# Shaping an antibody Fv against a TrmB-type protein from Desulfoluna

The target, a TrmB N-terminal domain-containing transcription regulator from Desulfoluna, or possibly one domain of it: MHMDQKIFTLGLPTETVSCYLLLTGLADQDLPLTRRGVEPLWAGDAAGFHAALGELERRGVIAIPEEADAPLRLLPPEMWRD

The starting binder, an antibody Fv: VH: EVQLVESGGGLVQPGGSLRLSCAASGFTDSSLFMSWVRQAPGKGLEWVSVILFKALFFYADSVKGRFTISRHNSKNTLYLQMNSLRAEDTAVYYCARDLVDDSVWGQGTTVTVSS VL: DIVMTQSPSFLSASVGDRVTITCRASQGVNGVAAWYQQKPGKAPKLLIYANHNLASGVPSRFSGSGSGTEFTLTISSLQPEDFATYYCQQLFINLRFTFGQGTKLEIK

Structure prediction before any mutation:
Amino acid sequence: MHMDQKIFTLGLPTETVSCYLLLTGLADQDLPLTRRGVEPLWAGDAAGFHAALGELERRGVIAIPEEADAPLRLLPPEMWRD
Amino acid sequence: EVQLVESGGGLVQPGGSLRLSCAASGFTDSSLFMSWVRQAPGKGLEWVSVILFKALFFYADSVKGRFTISRHNSKNTLYLQMNSLRAEDTAVYYCARDLVDDSVWGQGTTVTVSS
Amino acid sequence: DIVMTQSPSFLSASVGDRVTITCRASQGVNGVAAWYQQKPGKAPKLLIYANHNLASGVPSRFSGSGSGTEFTLTISSLQPEDFATYYCQQLFINLRFTFGQGTKLEIK
Repeated sequence: MHMDQKIFTLGLPTETVSCYLLLTGLADQDLPLTRRGVEPLWAGDAAGFHAALGELERRGVIAIPEEADAPLRLLPPEMWRD
Repeated sequence: EVQLVESGGGLVQPGGSLRLSCAASGFTDSSLFMSWVRQAPGKGLEWVSVILFKALFFYADSVKGRFTISRHNSKNTLYLQMNSLRAEDTAVYYCARDLVDDSVWGQGTTVTVSS
Repeated sequence: DIVMTQSPSFLSASVGDRVTITCRASQGVNGVAAWYQQKPGKAPKLLIYANHNLASGVPSRFSGSGSGTEFTLTISSLQPEDFATYYCQQLFINLRFTFGQGTKLEIK
């Protein structure tokens, strides 16, 4: 169980919160969190997906590895920035 | 502006099948969560199924293995295929579109499962 | 599935009263709650999302609180139009969207 309710307190756009929920949902199912693996599951366009990931990274919610085949990391809520 | 219209309800015998449809209109962004919720006569709301994006499907235990949620990629249409219907599946079935800060519901379609 | 238990199941109160409805999740998970109002013959209407945020157009007499496994809906000064059934819904825990059994509110 990876979702943390603090995500709703950060003032993030709805699309960005939805990206977080997709990632936590996949993590709860022990599914890979690689950008290559997650992008096809995204309902919007690729630009929207990458923008949402960037916002999550900027706020300290995730860490994005350099390699596209390496898994994204969900960071603990203590690292999230307002 | 977003409207959801359910269809496909009706009278069916136990063991039978029905397919419900939910047509969305006024839709201008991707809907990230769509679900089916049912309400038996005089009873409370019961969540049935959700689809997230194109690929993640979840079901209440009471319908798992009998119901299948799906979404048409080129249409704003959500489906619920209901097989092996039982009397306890009798209800008004709503579709709902959930955003983080908003929720839009249809008016419901009635399914009656009776001999 | 996660069970959501509302308390009370039935409530009778007077116009002007403060009313509190409690909802408990069966598992100690970091969930969020929504609250819905449903009047007879109508689809449910969202009141509160993410534990404490008012949905658009909802009067300020409605408020929500709680986290973890316990959530509350409060109506600070009950009005005649608040006669309805109220449901909590747990969201996003294992992507389940479980409802409580409902609280029927009657106004004297």

The site includes helical stretches of the target, bearing Gln5, Phe8, Thr14, Val17, Ser18, Leu21, Leu22, Gly25 and Leu41, and loop residues such as Met1, Trp42 and Ala43. Binder residues are marked HC (heavy chain) or LC (light chain), and unmarked residues are the target's. Numbering is sequential along each chain and follows no antibody scheme.

Every structure and every effect on binding here is computed, not measured. Each round edits the parent, the best design up to that point.

## Round 1

HC p.Val100Gly removes a side chain from CDR-H3. The starting design has no reliable placement on the target, so the valine has no known partners.

The variant is predicted to underperform the parent and is dropped. Its placement is equally uncertain, though a loss of nonpolar surface or a floppier loop could be the cause.

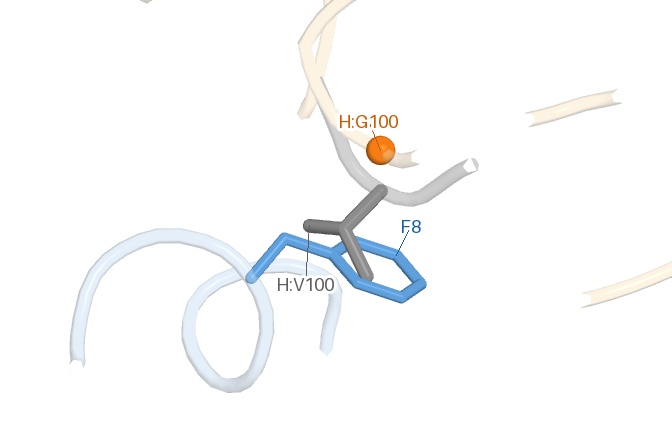
HC p.Val100Gly near target Phe8, with the old side chain in gray, the new residue in orange and the target in blue. In every panel, a dashed line is a polar contact in that particular model; a bond that most other predictions lack is treated as absent in the text.

## Round 2

HC p.Phe53Tyr adds a hydroxyl to a CDR-H2 ring, and HC p.Leu56Met puts a more flexible chain nearby. Neither original residue has dependable contacts.

The modelled grip on the target loosens, and the parent stays. The variant also lacks a settled position, so contacts offer no explanation.

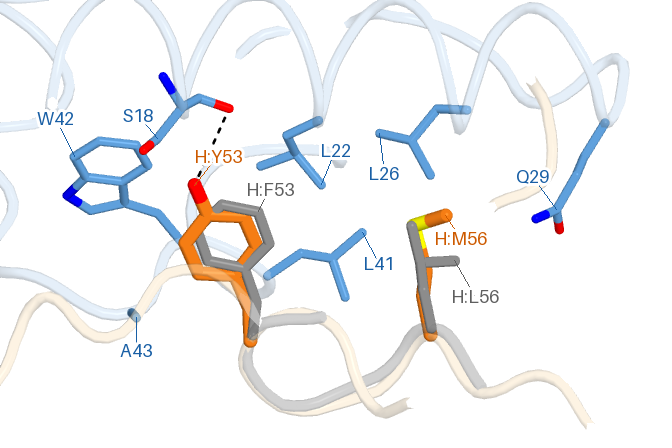
HC p.Phe53Tyr and HC p.Leu56Met with target Ser18, Leu22, Leu26, Leu41 and Trp42.

## Round 3

HC p.Phe53Trp enlarges the same ring, while HC p.Lys54Leu removes the adjacent positive charge. The partners of both old residues are unknown.

With these edits in place, predicted binding is weaker than for the parent, which is retained. A bulkier, greasier CDR-H2 still yields no trustworthy complex.

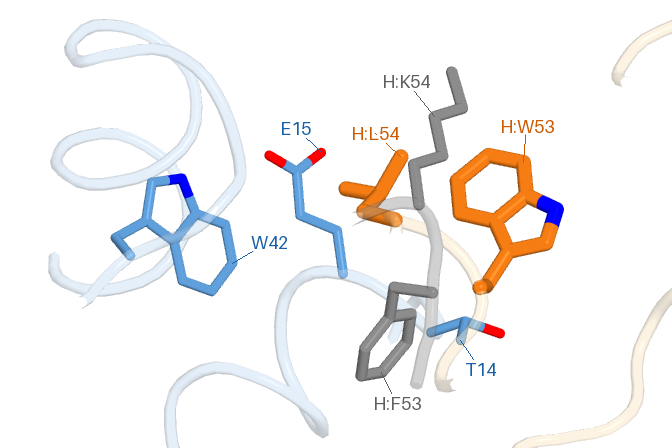
HC p.Phe53Trp and HC p.Lys54Leu with target Thr14, Glu15 and Trp42.

## Round 4

HC p.Val100Leu lengthens the CDR-H3 side chain by one carbon, and LC p.Ile93Pro constrains the CDR-L3 backbone. Neither old residue can be reliably located against the target.

What the pair produces is tighter predicted binding, and the variant becomes the parent. A defined interface now appears, with HC Leu100 nestled against Phe8, Thr14 and Val17, and LC Pro93 against Met1. Leucine plausibly reaches this largely nonpolar patch better than valine or glycine, although the proline may share the credit.

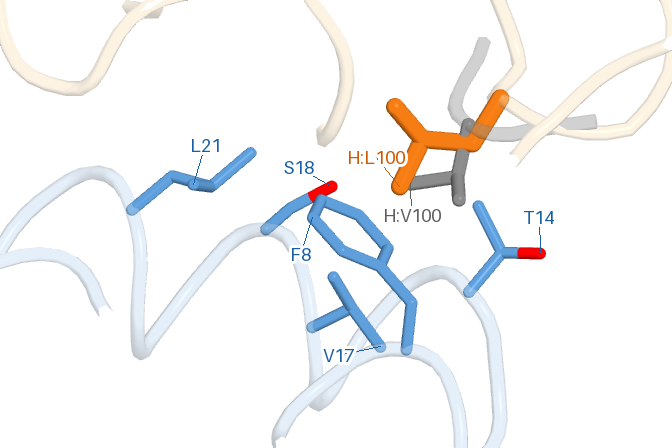
HC p.Val100Leu among target Phe8, Thr14, Val17, Ser18 and Leu21.

## Round 5

LC p.Leu91Phe places an aromatic ring in CDR-L3, where the leucine makes no consistent contact.

The variant is expected to roughly match the parent, so leucine stays. The new ring meets Phe8, but perhaps costs as much to accommodate as it returns. An added contact need not improve a design.

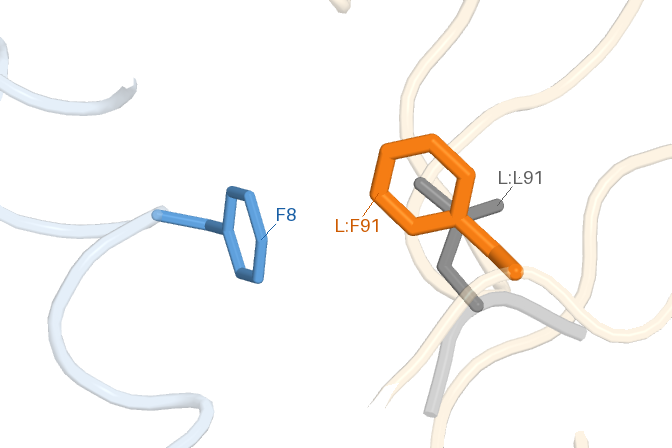
LC p.Leu91Phe beside target Phe8.

## Round 6

HC p.Leu52Asn makes polar a CDR-H2 residue that rests on Leu22. HC p.Leu99Ile moves the branch point of a CDR-H3 residue that grazes Thr14.

The computed grip loosens sharply, and both edits are discarded. The binder no longer has a reliable position. An amide would shed water against Leu22 with little in return, making asparagine a likely cause, but isoleucine cannot be cleared.

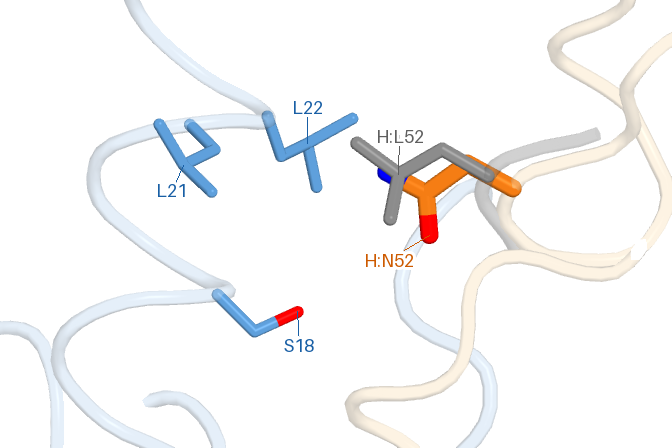
HC p.Leu52Asn with target Ser18, Leu21 and Leu22.

## Round 7

HC p.Asp101Pro, LC p.Asn30Ser and LC p.Ala50Lys change three loops. In the parent, HC Asp101 brushes Thr14, LC Asn30 hydrogen-bonds to the Met3 backbone and lies against Asp4, and LC Ala50 touches Phe8.

With all three in place, predicted binding is far weaker, and the parent stands. The docking again becomes uncertain. Proline may distort CDR-H3, serine may be too short for the hydrogen bond, and lysine may crowd Phe8 with a charged chain. These possibilities cannot be separated.

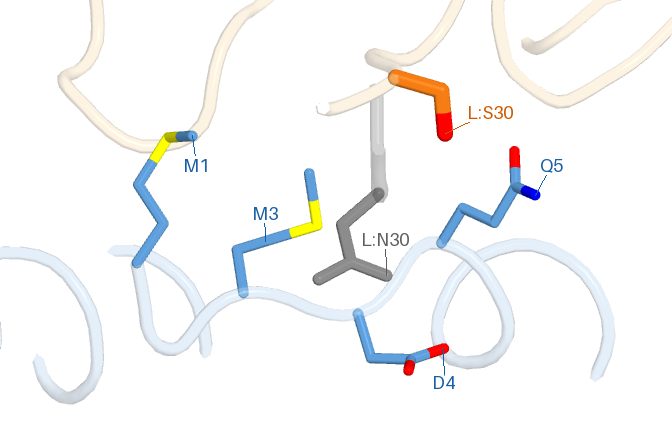
LC p.Asn30Ser near target Met1, Met3, Asp4 and Gln5.

## Round 8

HC p.Ser31Val alters a CDR-H1 residue with no lasting contact. HC p.Phe53Gly removes a ring lying among Ser18, Leu22, Trp42 and Ala43. LC p.Pro93Tyr replaces the proline that touches Met1.

The combination produces tighter modelled binding and is carried forward. HC Val31 skims Ala43, HC Gly53 lightly touches Leu41 and Ala43, and LC Tyr93 keeps the Met1 contact. Meanwhile HC Lys54 gains a backbone-to-backbone hydrogen bond with Leu41 and settles against Trp42 and Ala43. Losing the ring may let CDR-H2 approach closely enough for the backbones to pair, though no edit is tested alone.

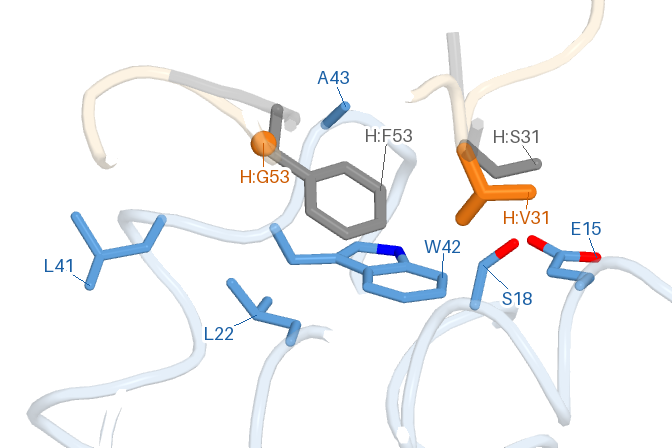
HC p.Phe53Gly and HC p.Ser31Val with target Ser18, Leu22, Leu41, Trp42 and Ala43.

## Round 9

LC p.Ala55Gln introduces a longer, polar side chain in CDR-L2. The alanine has no persistent contact with the target.

The variant is predicted to outbind the parent by a wide margin and replaces it. Glutamine makes no persistent contact either, so the contacts do not explain the gain. An indirect effect on loop shape is one possibility.

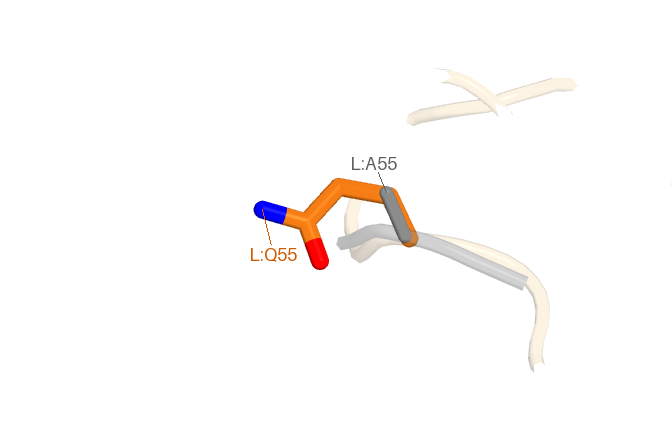
LC p.Ala55Gln, with no target residue close enough to be drawn.

## Round 10

LC p.Gly31Asn adds a side chain to a CDR-L1 position that only grazes Gln5. LC p.Asn53Lys adds charge at a CDR-L2 position that does not steadily reach the target.

The predicted grip tightens, and both edits join the parent. LC Asn31 makes fuller contact with Gln5, and LC Lys53 just reaches Gly11. An amide is a reasonable neighbour for glutamine, and lysine may suit a target that is acidic overall. Either could account for the gain.

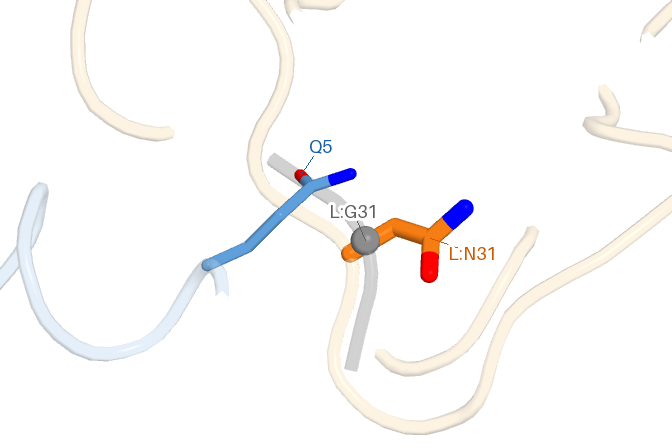
LC p.Gly31Asn beside target Gln5.

## Round 11

HC p.Asp102Glu lengthens an acidic CDR-H3 residue that sits against Thr14.

With glutamate in place, computed binding is weaker, so aspartate is kept. The Thr14 contact survives, but LC Asn31 loses its packing against Gln5. Since the charge is unchanged, the extra length probably shifts the fit, with consequences as far away as the light chain.

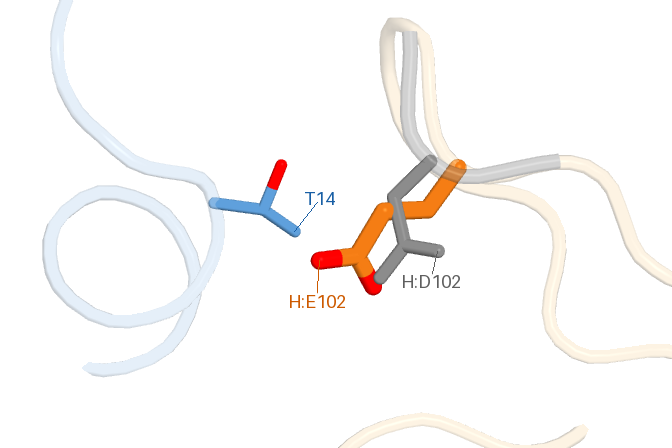
HC p.Asp102Glu beside target Thr14.

## Round 12

HC p.Gly53Asn restores a side chain where glycine lightly touches Leu41 and Ala43. HC p.Asp101Ile makes nonpolar a residue that skims Thr14.

Together they produce weaker predicted binding and are set aside. HC Asn53 hydrogen-bonds to Ser18 and the Ala43 backbone and touches Leu22, Trp42 and Ala43. HC Ile101 meets Phe8 and Val17, HC Phe33 gains Leu21, and LC Val32 gains Thr9.

However, HC Leu99 loses Leu21, HC Leu100 loses Val17 and HC Asp102 loses Thr14. The new contacts appear to come at the expense of a better-seated CDR-H3.

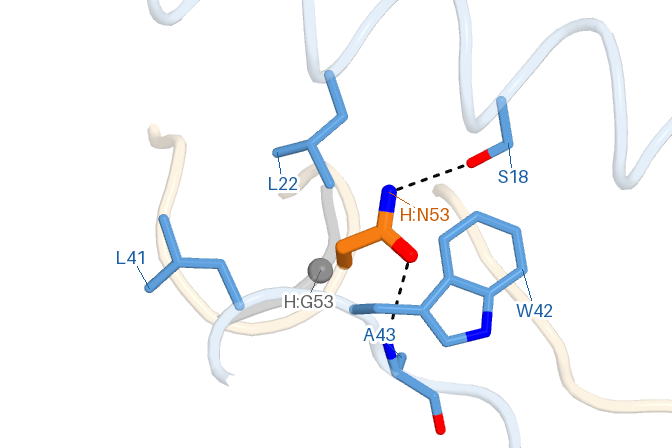
HC p.Gly53Asn among target Ser18, Leu22, Leu41, Trp42 and Ala43.

## Round 13

LC p.Asn30Leu exchanges an amide for a hydrocarbon of similar size. In this parent, the asparagine only brushes Gln5.

The variant is predicted to underperform the parent badly and is dropped. Leucine brushes Gln5 too, but the hydrogen bond from the LC Val32 backbone to Gln5 disappears. Asparagine may help hold CDR-L1 in the shape that this bond needs, a role its light contact would not reveal.

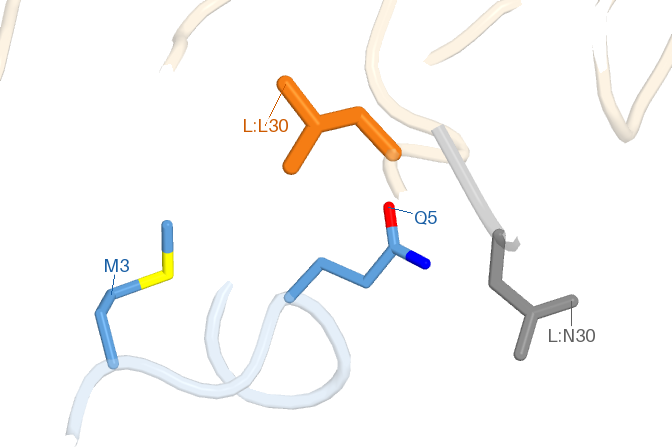
LC p.Asn30Leu near target Met3 and Gln5.

## Round 14

HC p.Leu52His replaces a leucine lying across Leu21 and Leu22. LC p.Leu91Tyr replaces one that now touches Phe8 and hydrogen-bonds to Gln5 through its backbone.

The modelled grip loosens greatly, leaving the parent unchanged. HC His52 keeps both leucine contacts and adds hydrogen bonds to Ser18, while HC Asp101 bonds to Thr14. But LC Tyr91 has no steady hold on the target, and LC Asn31 slips from Gln5. The heavy chain's new polar bonds seem not to repay the light chain's losses, and histidine may itself suit the nonpolar patch poorly.

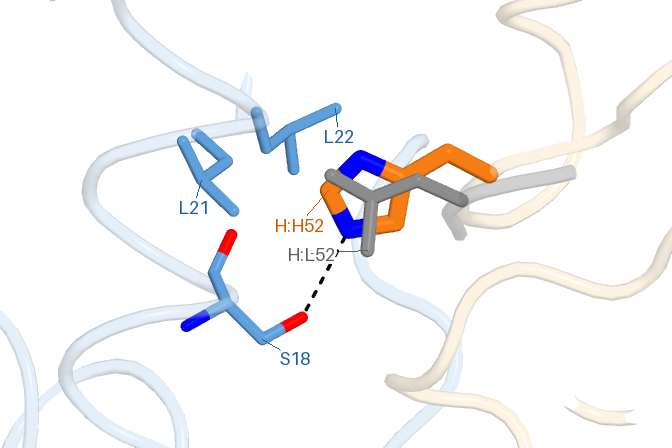
HC p.Leu52His with target Ser18, Leu21 and Leu22.

## Round 15

HC p.Gly53Asn is combined with HC p.Leu56Ile and LC p.Leu91Val. In the parent, HC Gly53 grazes Leu41 and Ala43, HC Leu56 covers Leu22 and Gly25, and LC Leu91 engages Gln5 and Phe8.

With these edits, binding is expected to be weaker, and none is kept. HC Asn53 repeats its Round 12 contacts, HC Ile56 extends to Leu26, and LC Val91 still touches Phe8. Yet the backbone bonds to Gln5 from LC positions 32 and 91 are gone, as is packing by LC Asn31.

HC Leu99 also leaves Leu21, as it does in the other HC Asn53 variant. This suggests, without isolating the cause, that asparagine there reseats the binder.

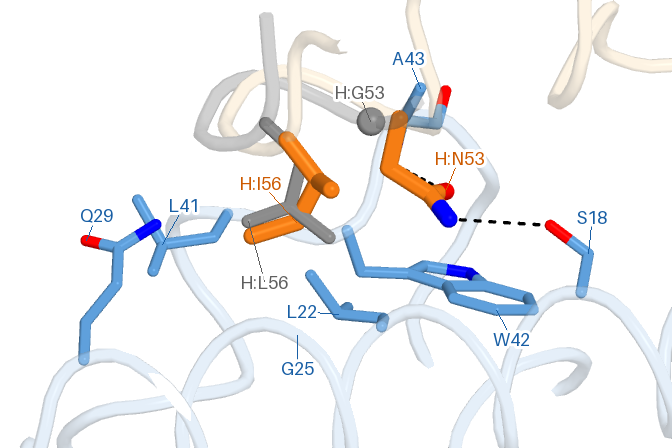
HC p.Leu56Ile and HC p.Gly53Asn with target Ser18, Leu22, Gly25, Trp42 and Ala43.

## Round 16

HC p.Phe33Trp enlarges a CDR-H1 ring that skims Ser18 and Leu21. HC p.Leu52Thr shortens the residue spanning Leu21 and Leu22, and LC p.Asn31Ser shortens the one against Gln5.

The result is far weaker predicted binding, and the parent remains. HC Trp33 spreads over Thr14, Val17, Ser18 and Leu21, while HC Leu56 gains Leu26 and HC Leu99 gains Phe8. However, HC Thr52 holds only Leu22, LC Ser31 scarcely reaches Gln5, HC Leu32 leaves Trp42, and LC Val32 loses its bond to Gln5. The large ring may prop the surfaces apart while the shorter side chains leave gaps.

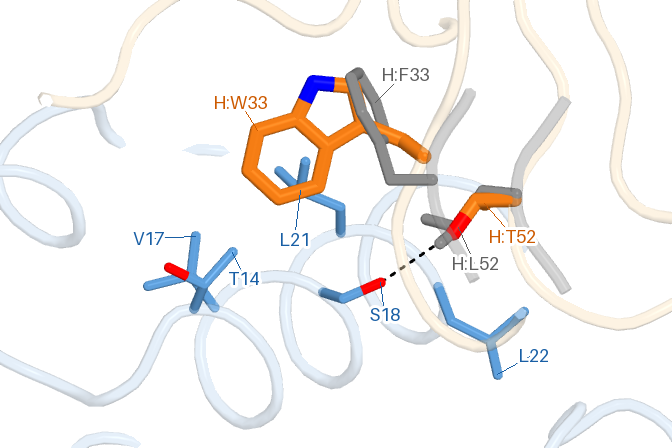
HC p.Leu52Thr and HC p.Phe33Trp with target Thr14, Val17, Ser18, Leu21 and Leu22.

## Round 17

HC p.Ser30Asp adds charge where serine brushes Ala43, Gly44 and Asp45. HC p.Leu100Asp adds another where leucine sits against Phe8, Thr14 and Val17. LC p.Tyr93Leu replaces the ring touching Met1.

The variant is predicted to fall far short of the parent and is discarded. It has no dependable placement. Burying a carboxylate against Phe8 and Val17 is probably costly, and HC Asp30 may repel Asp45, though the share of each edit is unknown.

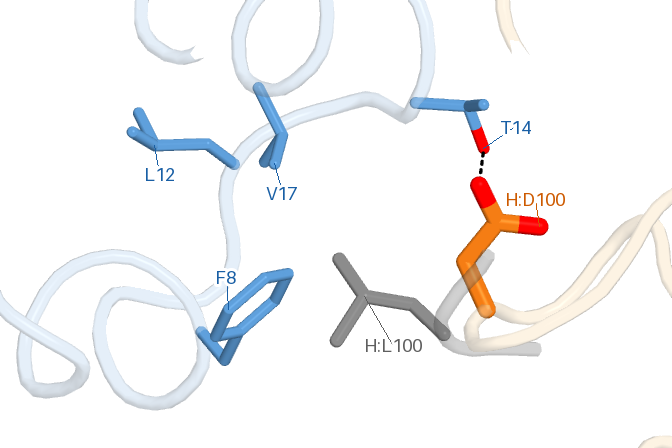
HC p.Leu100Asp with target Phe8, Leu12, Thr14 and Val17.

## The resulting design

The best design overall comes from Round 10. It carries p.Ser31Val, p.Phe53Gly and p.Val100Leu in HC, and p.Gly31Asn, p.Asn53Lys, p.Ala55Gln and p.Ile93Tyr in LC. Its interface is confidently modelled, and its predicted binding far exceeds that of the start.

Its sequence: VH: EVQLVESGGGLVQPGGSLRLSCAASGFTDSVLFMSWVRQAPGKGLEWVSVILGKALFFYADSVKGRFTISRHNSKNTLYLQMNSLRAEDTAVYYCARDLLDDSVWGQGTTVTVSS VL: DIVMTQSPSFLSASVGDRVTITCRASQGVNNVAAWYQQKPGKAPKLLIYANHKLQSGVPSRFSGSGSGTEFTLTISSLQPEDFATYYCQQLFYNLRFTFGQGTKLEIK

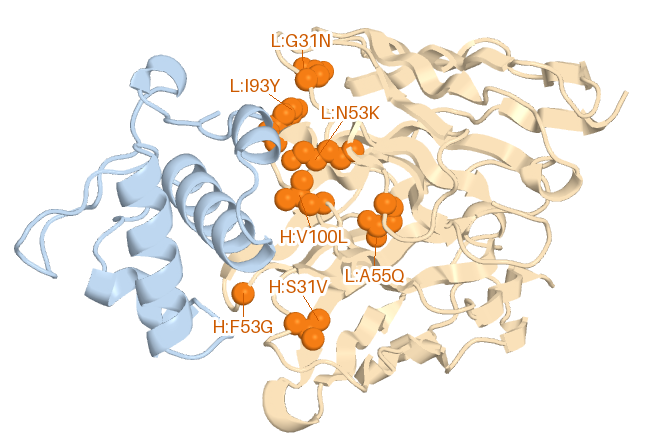
The final complex, with the target in pale blue, the binder in pale orange and side chains that differ from the start as orange spheres.

## What this target wants

The predictions favor leucines over the target's nonpolar helical surface. HC Leu100 meets Phe8, Thr14 and Val17, while HC Leu99, HC Leu52, HC Leu56 and LC Leu95 between them cover Val17, Leu21, Leu22 and Gly25. Every variant with a polar or charged residue at HC 52 or HC 100 fares far worse in the models, though each carries other edits. Beside Thr14, HC 102 does better as aspartate than as glutamate.

Backbone hydrogen bonds appear to secure both edges. On one side, HC Lys54 pairs with Leu41, with a glycine before it that seems to leave room, while HC Leu32 rests on Trp42 and Ala43. On the other, LC Val32 and LC Leu91 bond to Gln5 and touch Phe8, supported by asparagines at LC 30 and 31, with LC Tyr93 against Met1. LC Gln55 is strongly favored despite making no steady contact.

The predictions argue against leucine at LC 30, against acidic side chains facing the nonpolar patch, and against extra bulk or hydrogen bonds gained at the price of the hold on Gln5 or the seating of CDR-H3.